Scientist: A tryptophan sits in a helix at this site on the target, an AlpA family phage regulatory protein from an unclassified Luteibacter.

The target sequence is: MAAANDDSMWNADAVAAFLGGVSRRHFLERIACKPGFPTPYQLSRKVKLWYPSEVKDWVKRNRINQAA

The starting antibody Fv is: VH: EVQLVESGGGLVQPGGSLRLSCAASGFTLFFYIIHWVRQAPGKGLEWVASIDPQLDEISYADSVKGRFTISADTSKNTAYLQMNSLRAEDTAVYYCARARVKYDFLPEEPNGADYWGQGTLVTVSS VL: DIQMTQSPSSLSASVGDRVTITCRASQSIGNYLAWYQQKPGKAPKLLIYSASTLQSGVPSRFSGSRSGTDFTLTISSLQPEDFATYYCQQSLQPLRITFGQGTKVEIK

Here is the predicted structure of the unmutated complex.
Amino acid sequence: MAAANDDSMWNADAVAAFLGGVSRRHFLERIACKPGFPTPYQLSRKVKLWYPSEVKDWVKRNRINQAA
Amino acid sequence: EVQLVESGGGLVQPGGSLRLSCAASGFTLFFYIIHWVRQAPGKGLEWVASIDPQLDEISYADSVKGRFTISADTSKNTAYLQMNSLRAEDTAVYYCARARVKYDFLPEEPNGADYWGQGTLVTVSS
Amino acid sequence: DIQMTQSPSSLSASVGDRVTITCRASQSIGNYLAWYQQKPGKAPKLLIYSASTLQSGVPSRFSGSRSGTDFTLTISSLQPEDFATYYCQQSLQPLRITFGQGTKVEIK
């Protein structure tokens, strides 16, 4: 696939581990649904994959800059 | 318990090199920003460099850019400061400190550098 | 670059005095400001983060406040162990922090 390489993508467990302090379930139920979170590539009914770079970019955009 | 221990300081001639280590215990380095902060004798605190291992982000103070390199080895839970082309004005106690960026998708955490090492002295003189 | 201008550079005070130290940011930083205490030969110790939140284990005589880009550290009744140098630090830019130049609190 020209746009993706499955060897480089993260499943839900890997994303949760990367974020730290959250379970796979918490990630899927509370974080993955947040505005602008990357849309997963759905390989099968049970397998969702994310590009690490897109997850990292989303995390960077969601740093809390103090709103006064 | 959370600890940071600096090592690798010493006496070096101008133009020389040193590598400082910041060994972390009681927490996972990957999830924290590590700052190097120095203090020349009788002077205030001066930020030197920062690394966010989670996001692969690095920043340097202008005074050290191009001469110093910050890195982290998460398998050893240790951060490093490689100091090249050292100058007399680099003479200082070098501290490492941890900090965490606040995100609304994670539990609230302190926004300051809550733990510091005890420092390691670097003296640059002929 | 965000500049942190701290005043005074030093002050002399007696045990029991109310001490006020100020720090001004060169631009808006919201509440992303921390205060540190440093004693000779020791690493800095975090006192206050988020402008006004007291770090665990820090005595309640320490407090912080913000008015716009002006920040204040107050010690309500100075104790013998409070003679030290105090620094403010902005963390709006979490990978490019800056410190004030420090305020030395000395015994009168």
């Amino acid at each position: 696939m020209a746009a993706a390489n499955d060897d480089s993508m993260w499943n839900a467990d890997a994303v949760a581990a990367f974020l730290g302090g959250v379970s796979r379930r918490h990630f899927l139920e509370r974080i993955a649904c947040k505005p602008g979170f990357p849309t997963p590539y759905q390989l099968s009914r049970k397998v969702k994959l994310w590009y690490p770079s897109e997850v990292k970019d989303w995390v960077k955009r969601n740093r809390i800059n103090q709103a006064a | 318990e959370v600890q940071l221990v600096e090592s690798g300081g010493g006496l070096v001639q101008p133009g020389g090199s040193l590598r400082l280590s910041c060994a972390a215990s009681g927490f996972t380095l990957f999830f924290y920003i590590i700052h190097w902060v120095r203090q020349a004798p009788g002077k205030g605190l001066e930020w030197v460099a920062s690394i966010d291992p989670q996001l692969d982000e690095i920043s340097y103070a202008d005074s050290v850019k191009g001469r110093f390199t910050i890195s982290a080895d998460t398998s050893k839970n240790t951060a490093y400061l490689q100091m090249n082309s050292l100058r007399a004005e680099d003479t200082a106690v070098y501290y490492c400190a941890r900090a965490r960026v606040k995100y609304d998708f994670l539990p609230e955490e302190p926004n300051g550098a809550d733990y510091w090492g005890q420092g390691t002295l670097v003296t640059v003189s002929s | 670059d965000i500049q942190m201008t701290q005043s005074p550079s030093s002050l002399s005070a007696s045990v029991g005095d109310r001490v006020t130290i100020t720090c001004r940011a060169s631009q808006s930083i919201g509440n992303y400001l921390a205060w540190y205490q440093q004693k000779p030969g020791k690493a800095p110790k975090l006192l206050i983060y988020s402008a006004s939140t007291l770090q665990s284990g820090v005595p309640s005589r320490f407090s912080g406040s913000r008015s716009g880009t002006d920040f204040t550290l107050t010690i309500s009744s100075l104790q013998p162990e409070d003679f030290a140098t105090y620094y403010c630090q902005q963390s709006l830019q979490p990978l490019r922090i800056t410190f004030g130049q420090g305020t030395k609190v000395e015994i009168k």

Colleague: All structures and outcomes here are computed, so real binding may differ. Antibody residues are marked heavy or light and numbered sequentially along each chain. The rest, like that tryptophan, Trp58, are the target's. Each round mutates the parent, the best design so far.

Scientist: Does heavy R100M, in CDR-H3, reduce affinity?

Colleague: Yes, predicted affinity falls, so the parent stays. The arginine only grazes Leu19, and methionine yields no reliable pose. So faint a contact doesn't explain the loss.

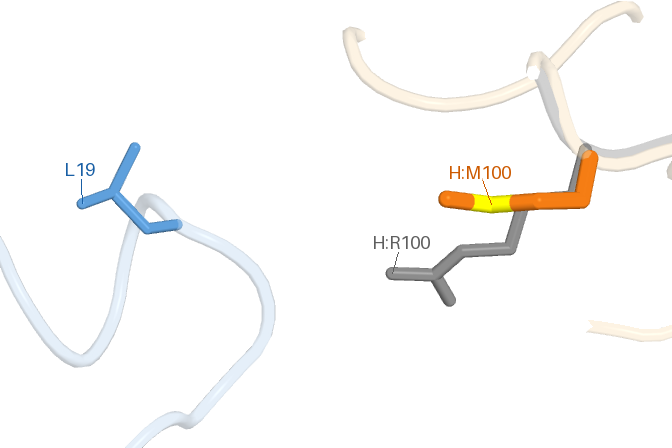
Heavy R100M near target Leu19, with the old side chain gray, the new one orange and the target blue. In every panel, a dashed line is a polar contact in that particular model; some don't hold up in repeat predictions, and the text doesn't count them.

Scientist: Imagine the parent with only light Y32W, in CDR-L1. How does it compare?

Colleague: Predicted affinity is higher, making this the new parent. Tyrosine lies against Ile64 and Asn65 and hydrogen-bonds to the Ile64 backbone. Tryptophan loses the bond but keeps the packing, and its broader ring may cover this loop better.

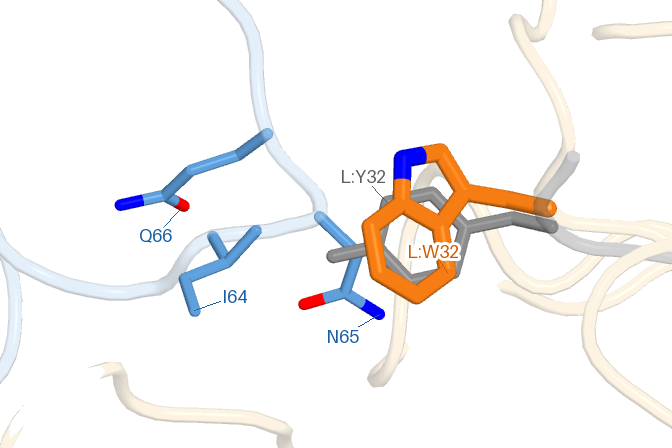
Light Y32W beside target Ile64, Asn65 and Gln66.

Scientist: Characterise the effect of heavy L106D, in CDR-H3.

Colleague: Unfavourable: modelled binding suffers, and it is dropped. Leucine brushes Leu19, Gly20 and Val22, while the pose with aspartate is uncertain. A charge probably suits this nonpolar patch poorly.

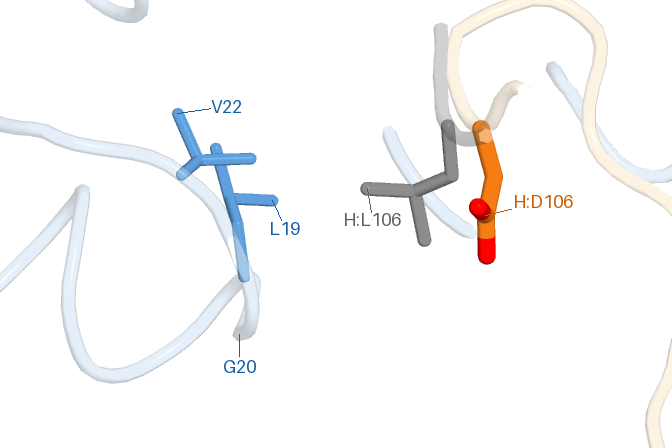
Heavy L106D near target Leu19, Gly20 and Val22.

Scientist: Do heavy L55I in CDR-H2 and heavy Y103F in CDR-H3 together weaken binding?

Colleague: Yes, in the prediction, so neither is kept. Leucine rests on Lys56, Val59 and Lys60, whereas isoleucine trades Lys56 for Arg63. Phenylalanine retains tyrosine's packing against Val59, Asn62 and Arg63. Heavy Asp104 gains a salt bridge to Lys34, but heavy Glu57 loses its bridge to Arg63, and heavy Phe105 leaves Lys34 and Val59. Either mutation could be responsible.

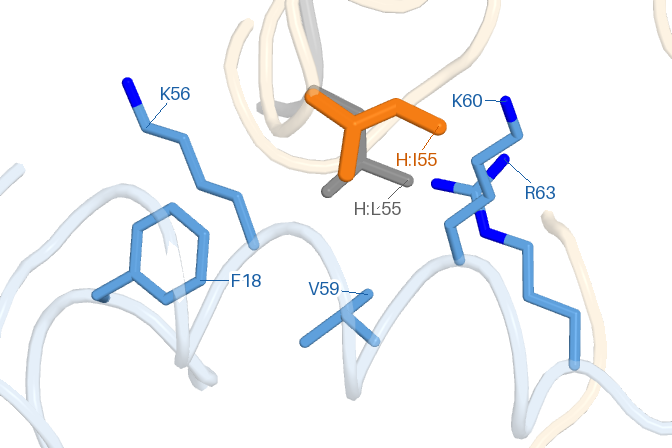
Heavy L55I among target Lys56, Val59, Lys60 and Arg63.

Scientist: Suppose only heavy L106F differs from the parent.

Colleague: Expected affinity is comparable, and leucine stays. The ring turns glancing contacts into packing against Leu19 and Val22, but heavy Phe105 loses Leu19, so gain and loss may cancel.

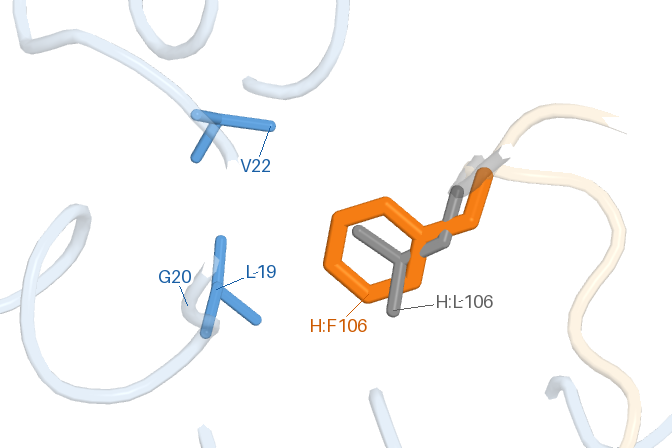
Heavy L106F beside target Leu19, Gly20 and Val22.

Scientist: What is the effect of heavy A99E with heavy D104S, both in CDR-H3?

Colleague: Favourable: predicted binding improves, and both carry forward. Neither residue at heavy 99 touches the target steadily. At heavy 104, aspartate leans on Ile64, whereas serine hydrogen-bonds with Asn62, including backbone to backbone. Light Leu92 gains a backbone bond with Gln66, and heavy Tyr103 loses its Asn62 packing. The new bonds may help, but neither mutation can be credited alone.

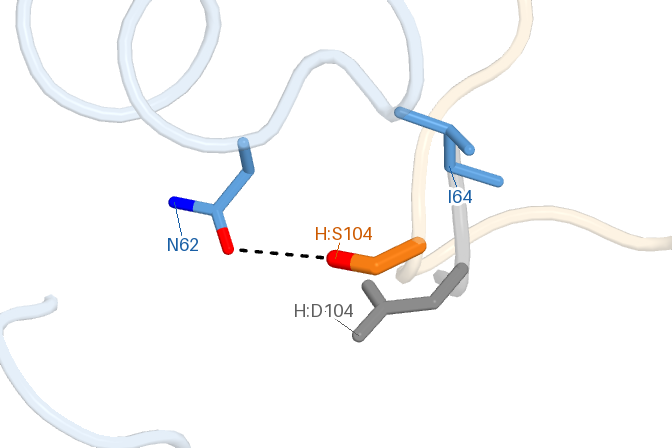
Heavy D104S with target Asn62 and Ile64.

Scientist: Does heavy V101G, in CDR-H3, lower affinity?

Colleague: Yes, computed affinity drops, so valine remains. It sits against Arg63, while glycine makes no lasting contact. Heavy Tyr103 gains a hydrogen bond to Arg63, but light Leu92 loses its bond to Gln66. Besides removing packing, glycine may loosen the loop.

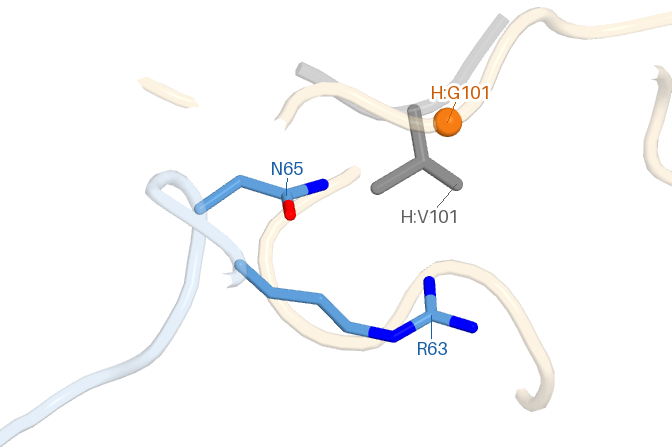
Heavy V101G near target Arg63 and Asn65.

Scientist: Picture the parent with light L92N, in CDR-L3.

Colleague: Predicted affinity is roughly unchanged, and the parent stands. Leucine's backbone bond with Gln66 gives way to asparagine packing against Ala67, apparently an even exchange.

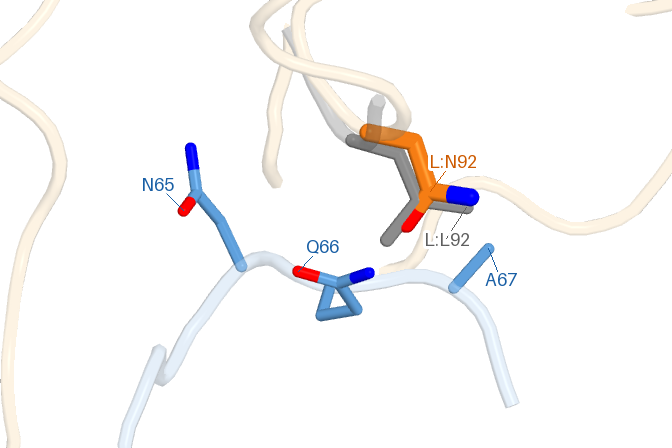
Light L92N alongside target Asn65, Gln66 and Ala67.

Scientist: How would you characterise heavy F31W, in CDR-H1, with light L92M?

Colleague: Unfavourable for predicted binding, so both are discarded. Phenylalanine rests on Gly20, and tryptophan spreads onto Phe18 and Leu19 too. Methionine loses leucine's backbone bond and merely skims Asn65, Gln66 and Ala67. The two effects can't be separated.

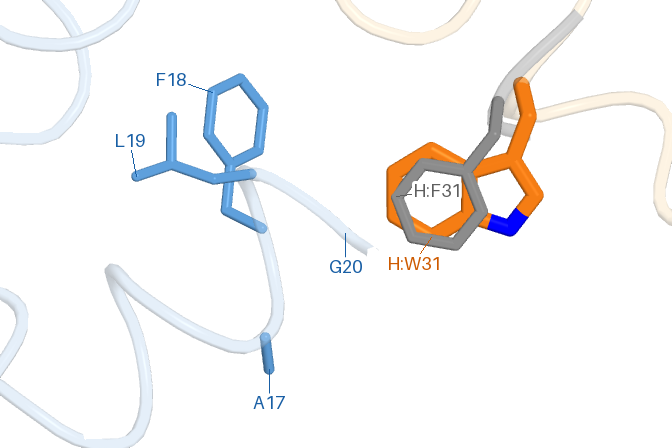
Heavy F31W by target Phe18, Leu19 and Gly20.

Scientist: Does light P94G, in CDR-L3, cost affinity?

Colleague: Yes, modelled affinity decreases, and proline stays. Its ring meets Asn65, where glycine has no steady hold. Heavy Phe105 also loses Ile31, and light Leu92 its Gln66 bond. Proline's rigidity may keep this loop positioned.

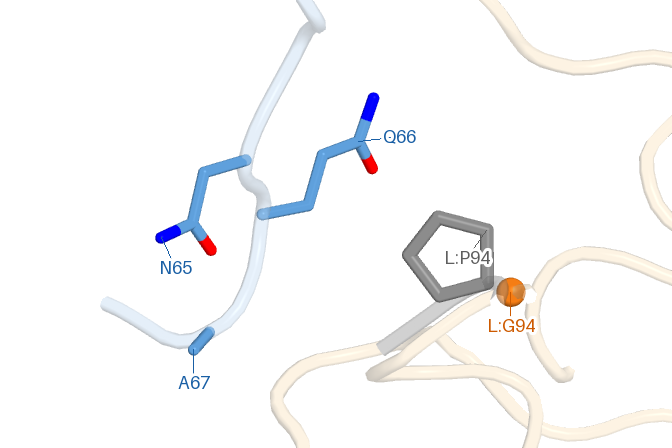
Light P94G near target Asn65, Gln66 and Ala67.

Scientist: Imagine a round with just heavy S59V, in CDR-H2.

Colleague: Expected affinity is similar, and it isn't adopted. Neither side chain engages the target consistently. Heavy Phe105 loses Ile31 here too, suggesting that contact is dispensable.

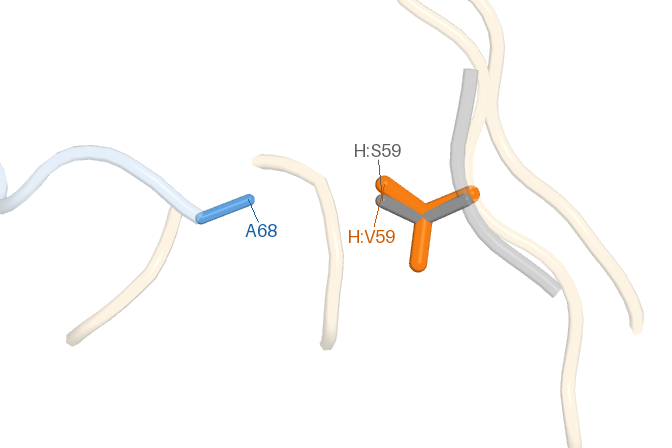
Heavy S59V with target Ala68.

Scientist: Characterise heavy F31M on its own.

Colleague: Unfavourable: computed binding weakens, so the parent holds. Methionine reaches Leu19 as well as Gly20, but light Leu92 loses its Gln66 bond and heavy Phe105 loses Ile31. A flat ring may fit against glycine's exposed backbone better than a flexible chain does.

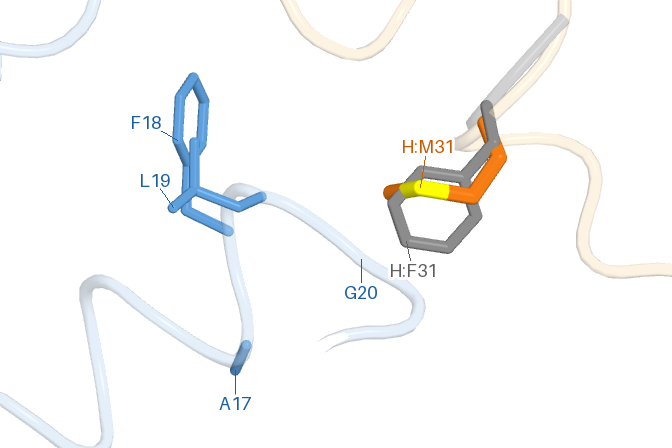
Heavy F31M beside target Leu19 and Gly20.

Scientist: Does heavy F105N, in CDR-H3, reduce affinity?

Colleague: Yes, predicted affinity falls sharply, and it is rejected. Phenylalanine nestles among Leu19, Ile31, Lys34, Trp58, Val59 and Asn62. With asparagine, no dependable pose emerges. A small polar amide presumably can't replace a ring in this largely hydrophobic pocket.

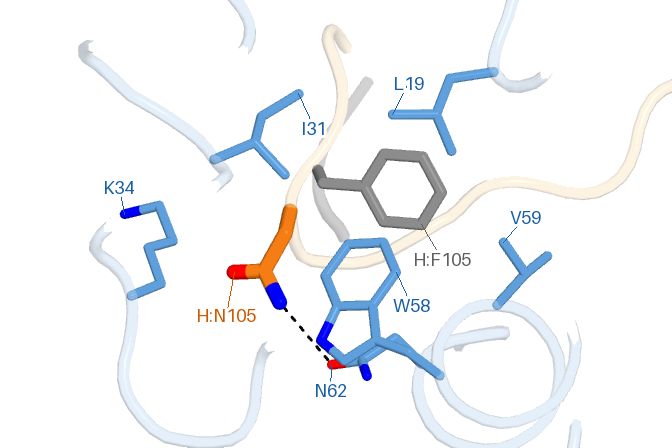
Heavy F105N among target Leu19, Ile31, Lys34, Trp58, Val59 and Asn62.

Scientist: How would a version with only heavy F31Q compare?

Colleague: Its predicted affinity is far lower, so phenylalanine stays. Packing against Gly20 dwindles to a faint touch on Gly20 and Gly21, and light Leu92 loses its Gln66 bond. Since methionine costs less, nonpolar character seems to matter here alongside shape.

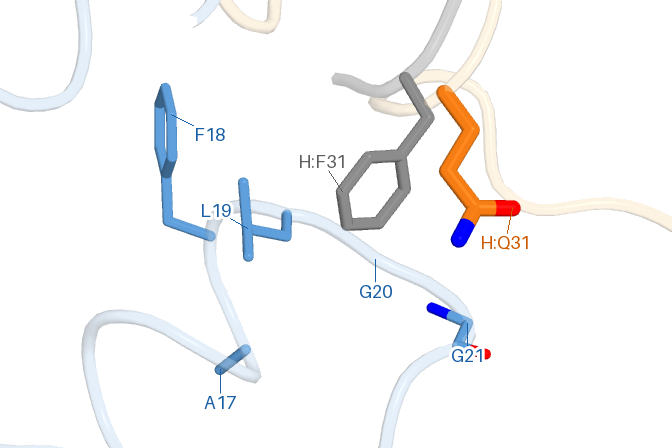
Heavy F31Q near target Leu19, Gly20 and Gly21.

Scientist: What effect does heavy K102H, in CDR-H3, have?

Colleague: A favourable one: modelled binding improves, and it joins the parent. Both residues lie against Ile64 and bond with it backbone to backbone, while heavy Phe105 loses Ile31. The contacts leave the gain unexplained.

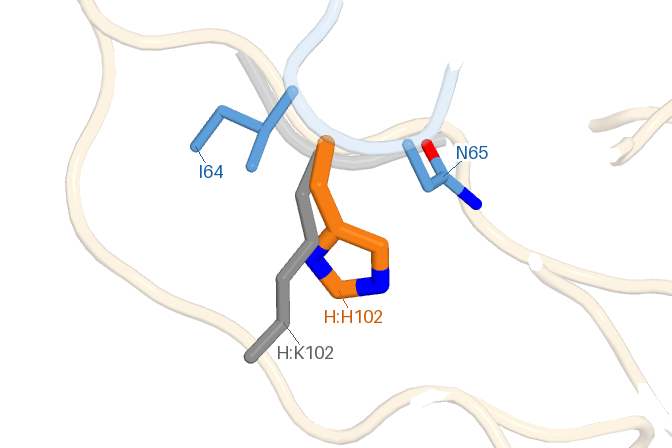
Heavy K102H beside target Ile64 and Asn65.

Scientist: Do heavy S104K and light L92Y together reduce affinity?

Colleague: Yes, expected affinity declines, and neither is retained. Lysine keeps the backbone bond with Asn62 but replaces serine's other hydrogen bonding with packing. Tyrosine rests against Gln66, as leucine does in this parent. The lost bonding may matter, though neither mutation is isolated.

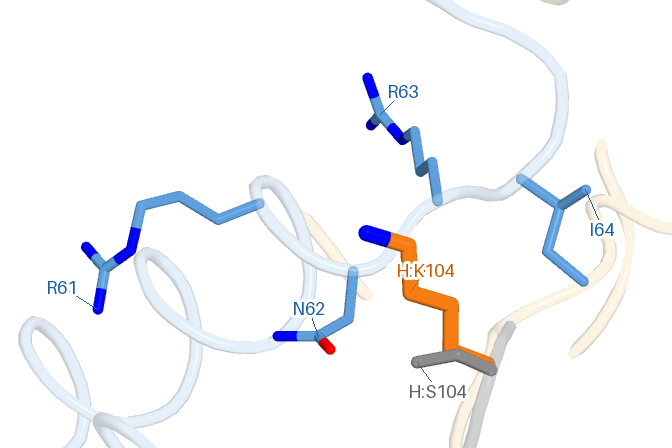
Heavy S104K with target Arg61, Asn62, Arg63 and Ile64.

Scientist: Suppose the only change is heavy A113L, in CDR-H3.

Colleague: Predicted affinity is lower, so alanine remains. Neither residue has a stable target contact to explain this. Perhaps leucine crowds the base of the loop.

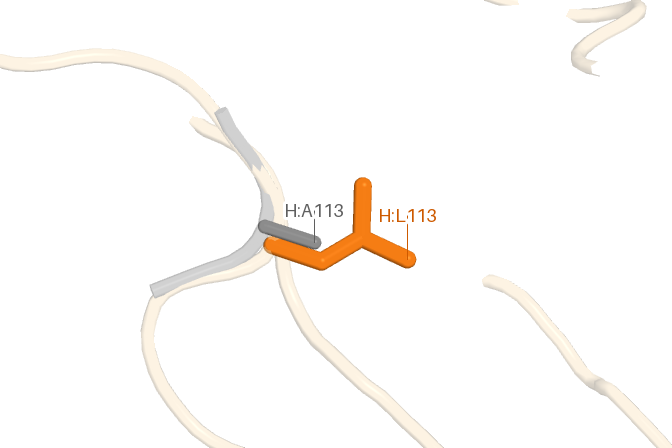
Heavy A113L, with no target residue close enough to draw.

Scientist: Characterise heavy D52L, in CDR-H2.

Colleague: Favourable: predicted binding improves, and it is kept. Aspartate forms a salt bridge with Arg63, which leucine hardly reaches. However, heavy Phe31 gains packing against Leu19, and heavy Ser104 adds a hydrogen bond to the Asn62 backbone. Burying a charge means stripping away its water, and with heavy Glu57 also pairing with Arg63, aspartate may not repay that cost.

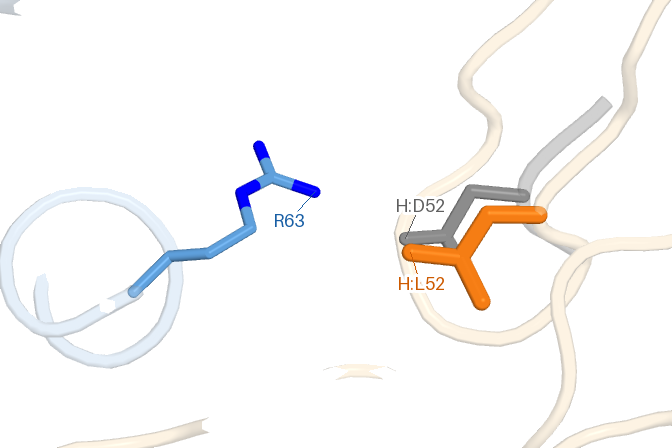
Heavy D52L near target Arg63.

Scientist: Which design is best overall?

Colleague: The one carrying light Y32W and heavy D52L, A99E, K102H and D104S. It is predicted to bind far better than the start, with a confidently modelled interface.

Its sequence is: VH: EVQLVESGGGLVQPGGSLRLSCAASGFTLFFYIIHWVRQAPGKGLEWVASILPQLDEISYADSVKGRFTISADTSKNTAYLQMNSLRAEDTAVYYCARERVHYSFLPEEPNGADYWGQGTLVTVSS VL: DIQMTQSPSSLSASVGDRVTITCRASQSIGNWLAWYQQKPGKAPKLLIYSASTLQSGVPSRFSGSRSGTDFTLTISSLQPEDFATYYCQQSLQPLRITFGQGTKVEIK

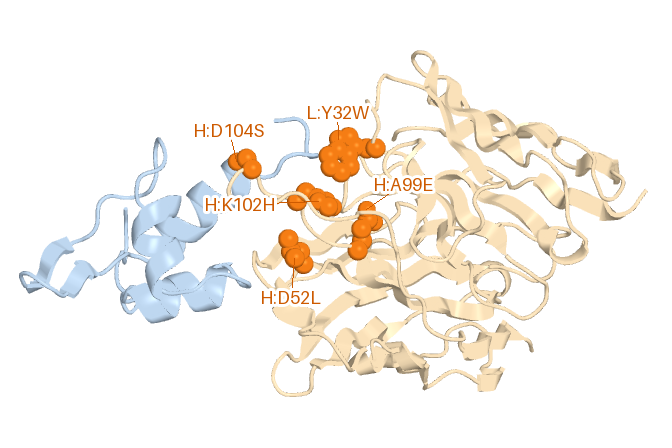
The final complex, with the target pale blue, the binder pale orange and side chains that differ from the start as orange spheres.

Scientist: What does this target want from a binder?

Colleague: Above all, the predictions favour phenylalanine at heavy 105, in the pocket by Trp58, and at heavy 31, over Leu19 and Gly20. Along Arg63 to Gln66, they favour heavy Val101 and His102 with light Trp32 and Pro94. A small hydrogen-bonding serine at heavy 104 seems to suit Asn62, though its benefit appears only together with heavy Glu99.

In CDR-H2, heavy Leu55 packs against the helix, and heavy Asp56 and Glu57 pair with Lys56 and Arg63, while heavy 52 does better with leucine than with another acid.

The predictions argue against polar replacements at heavy 31, 105 and 106, glycine at heavy 101 or light 94, methionine at heavy 100 and extra bulk at heavy 113. They favour a matching shape and chemistry over simply touching more of the target.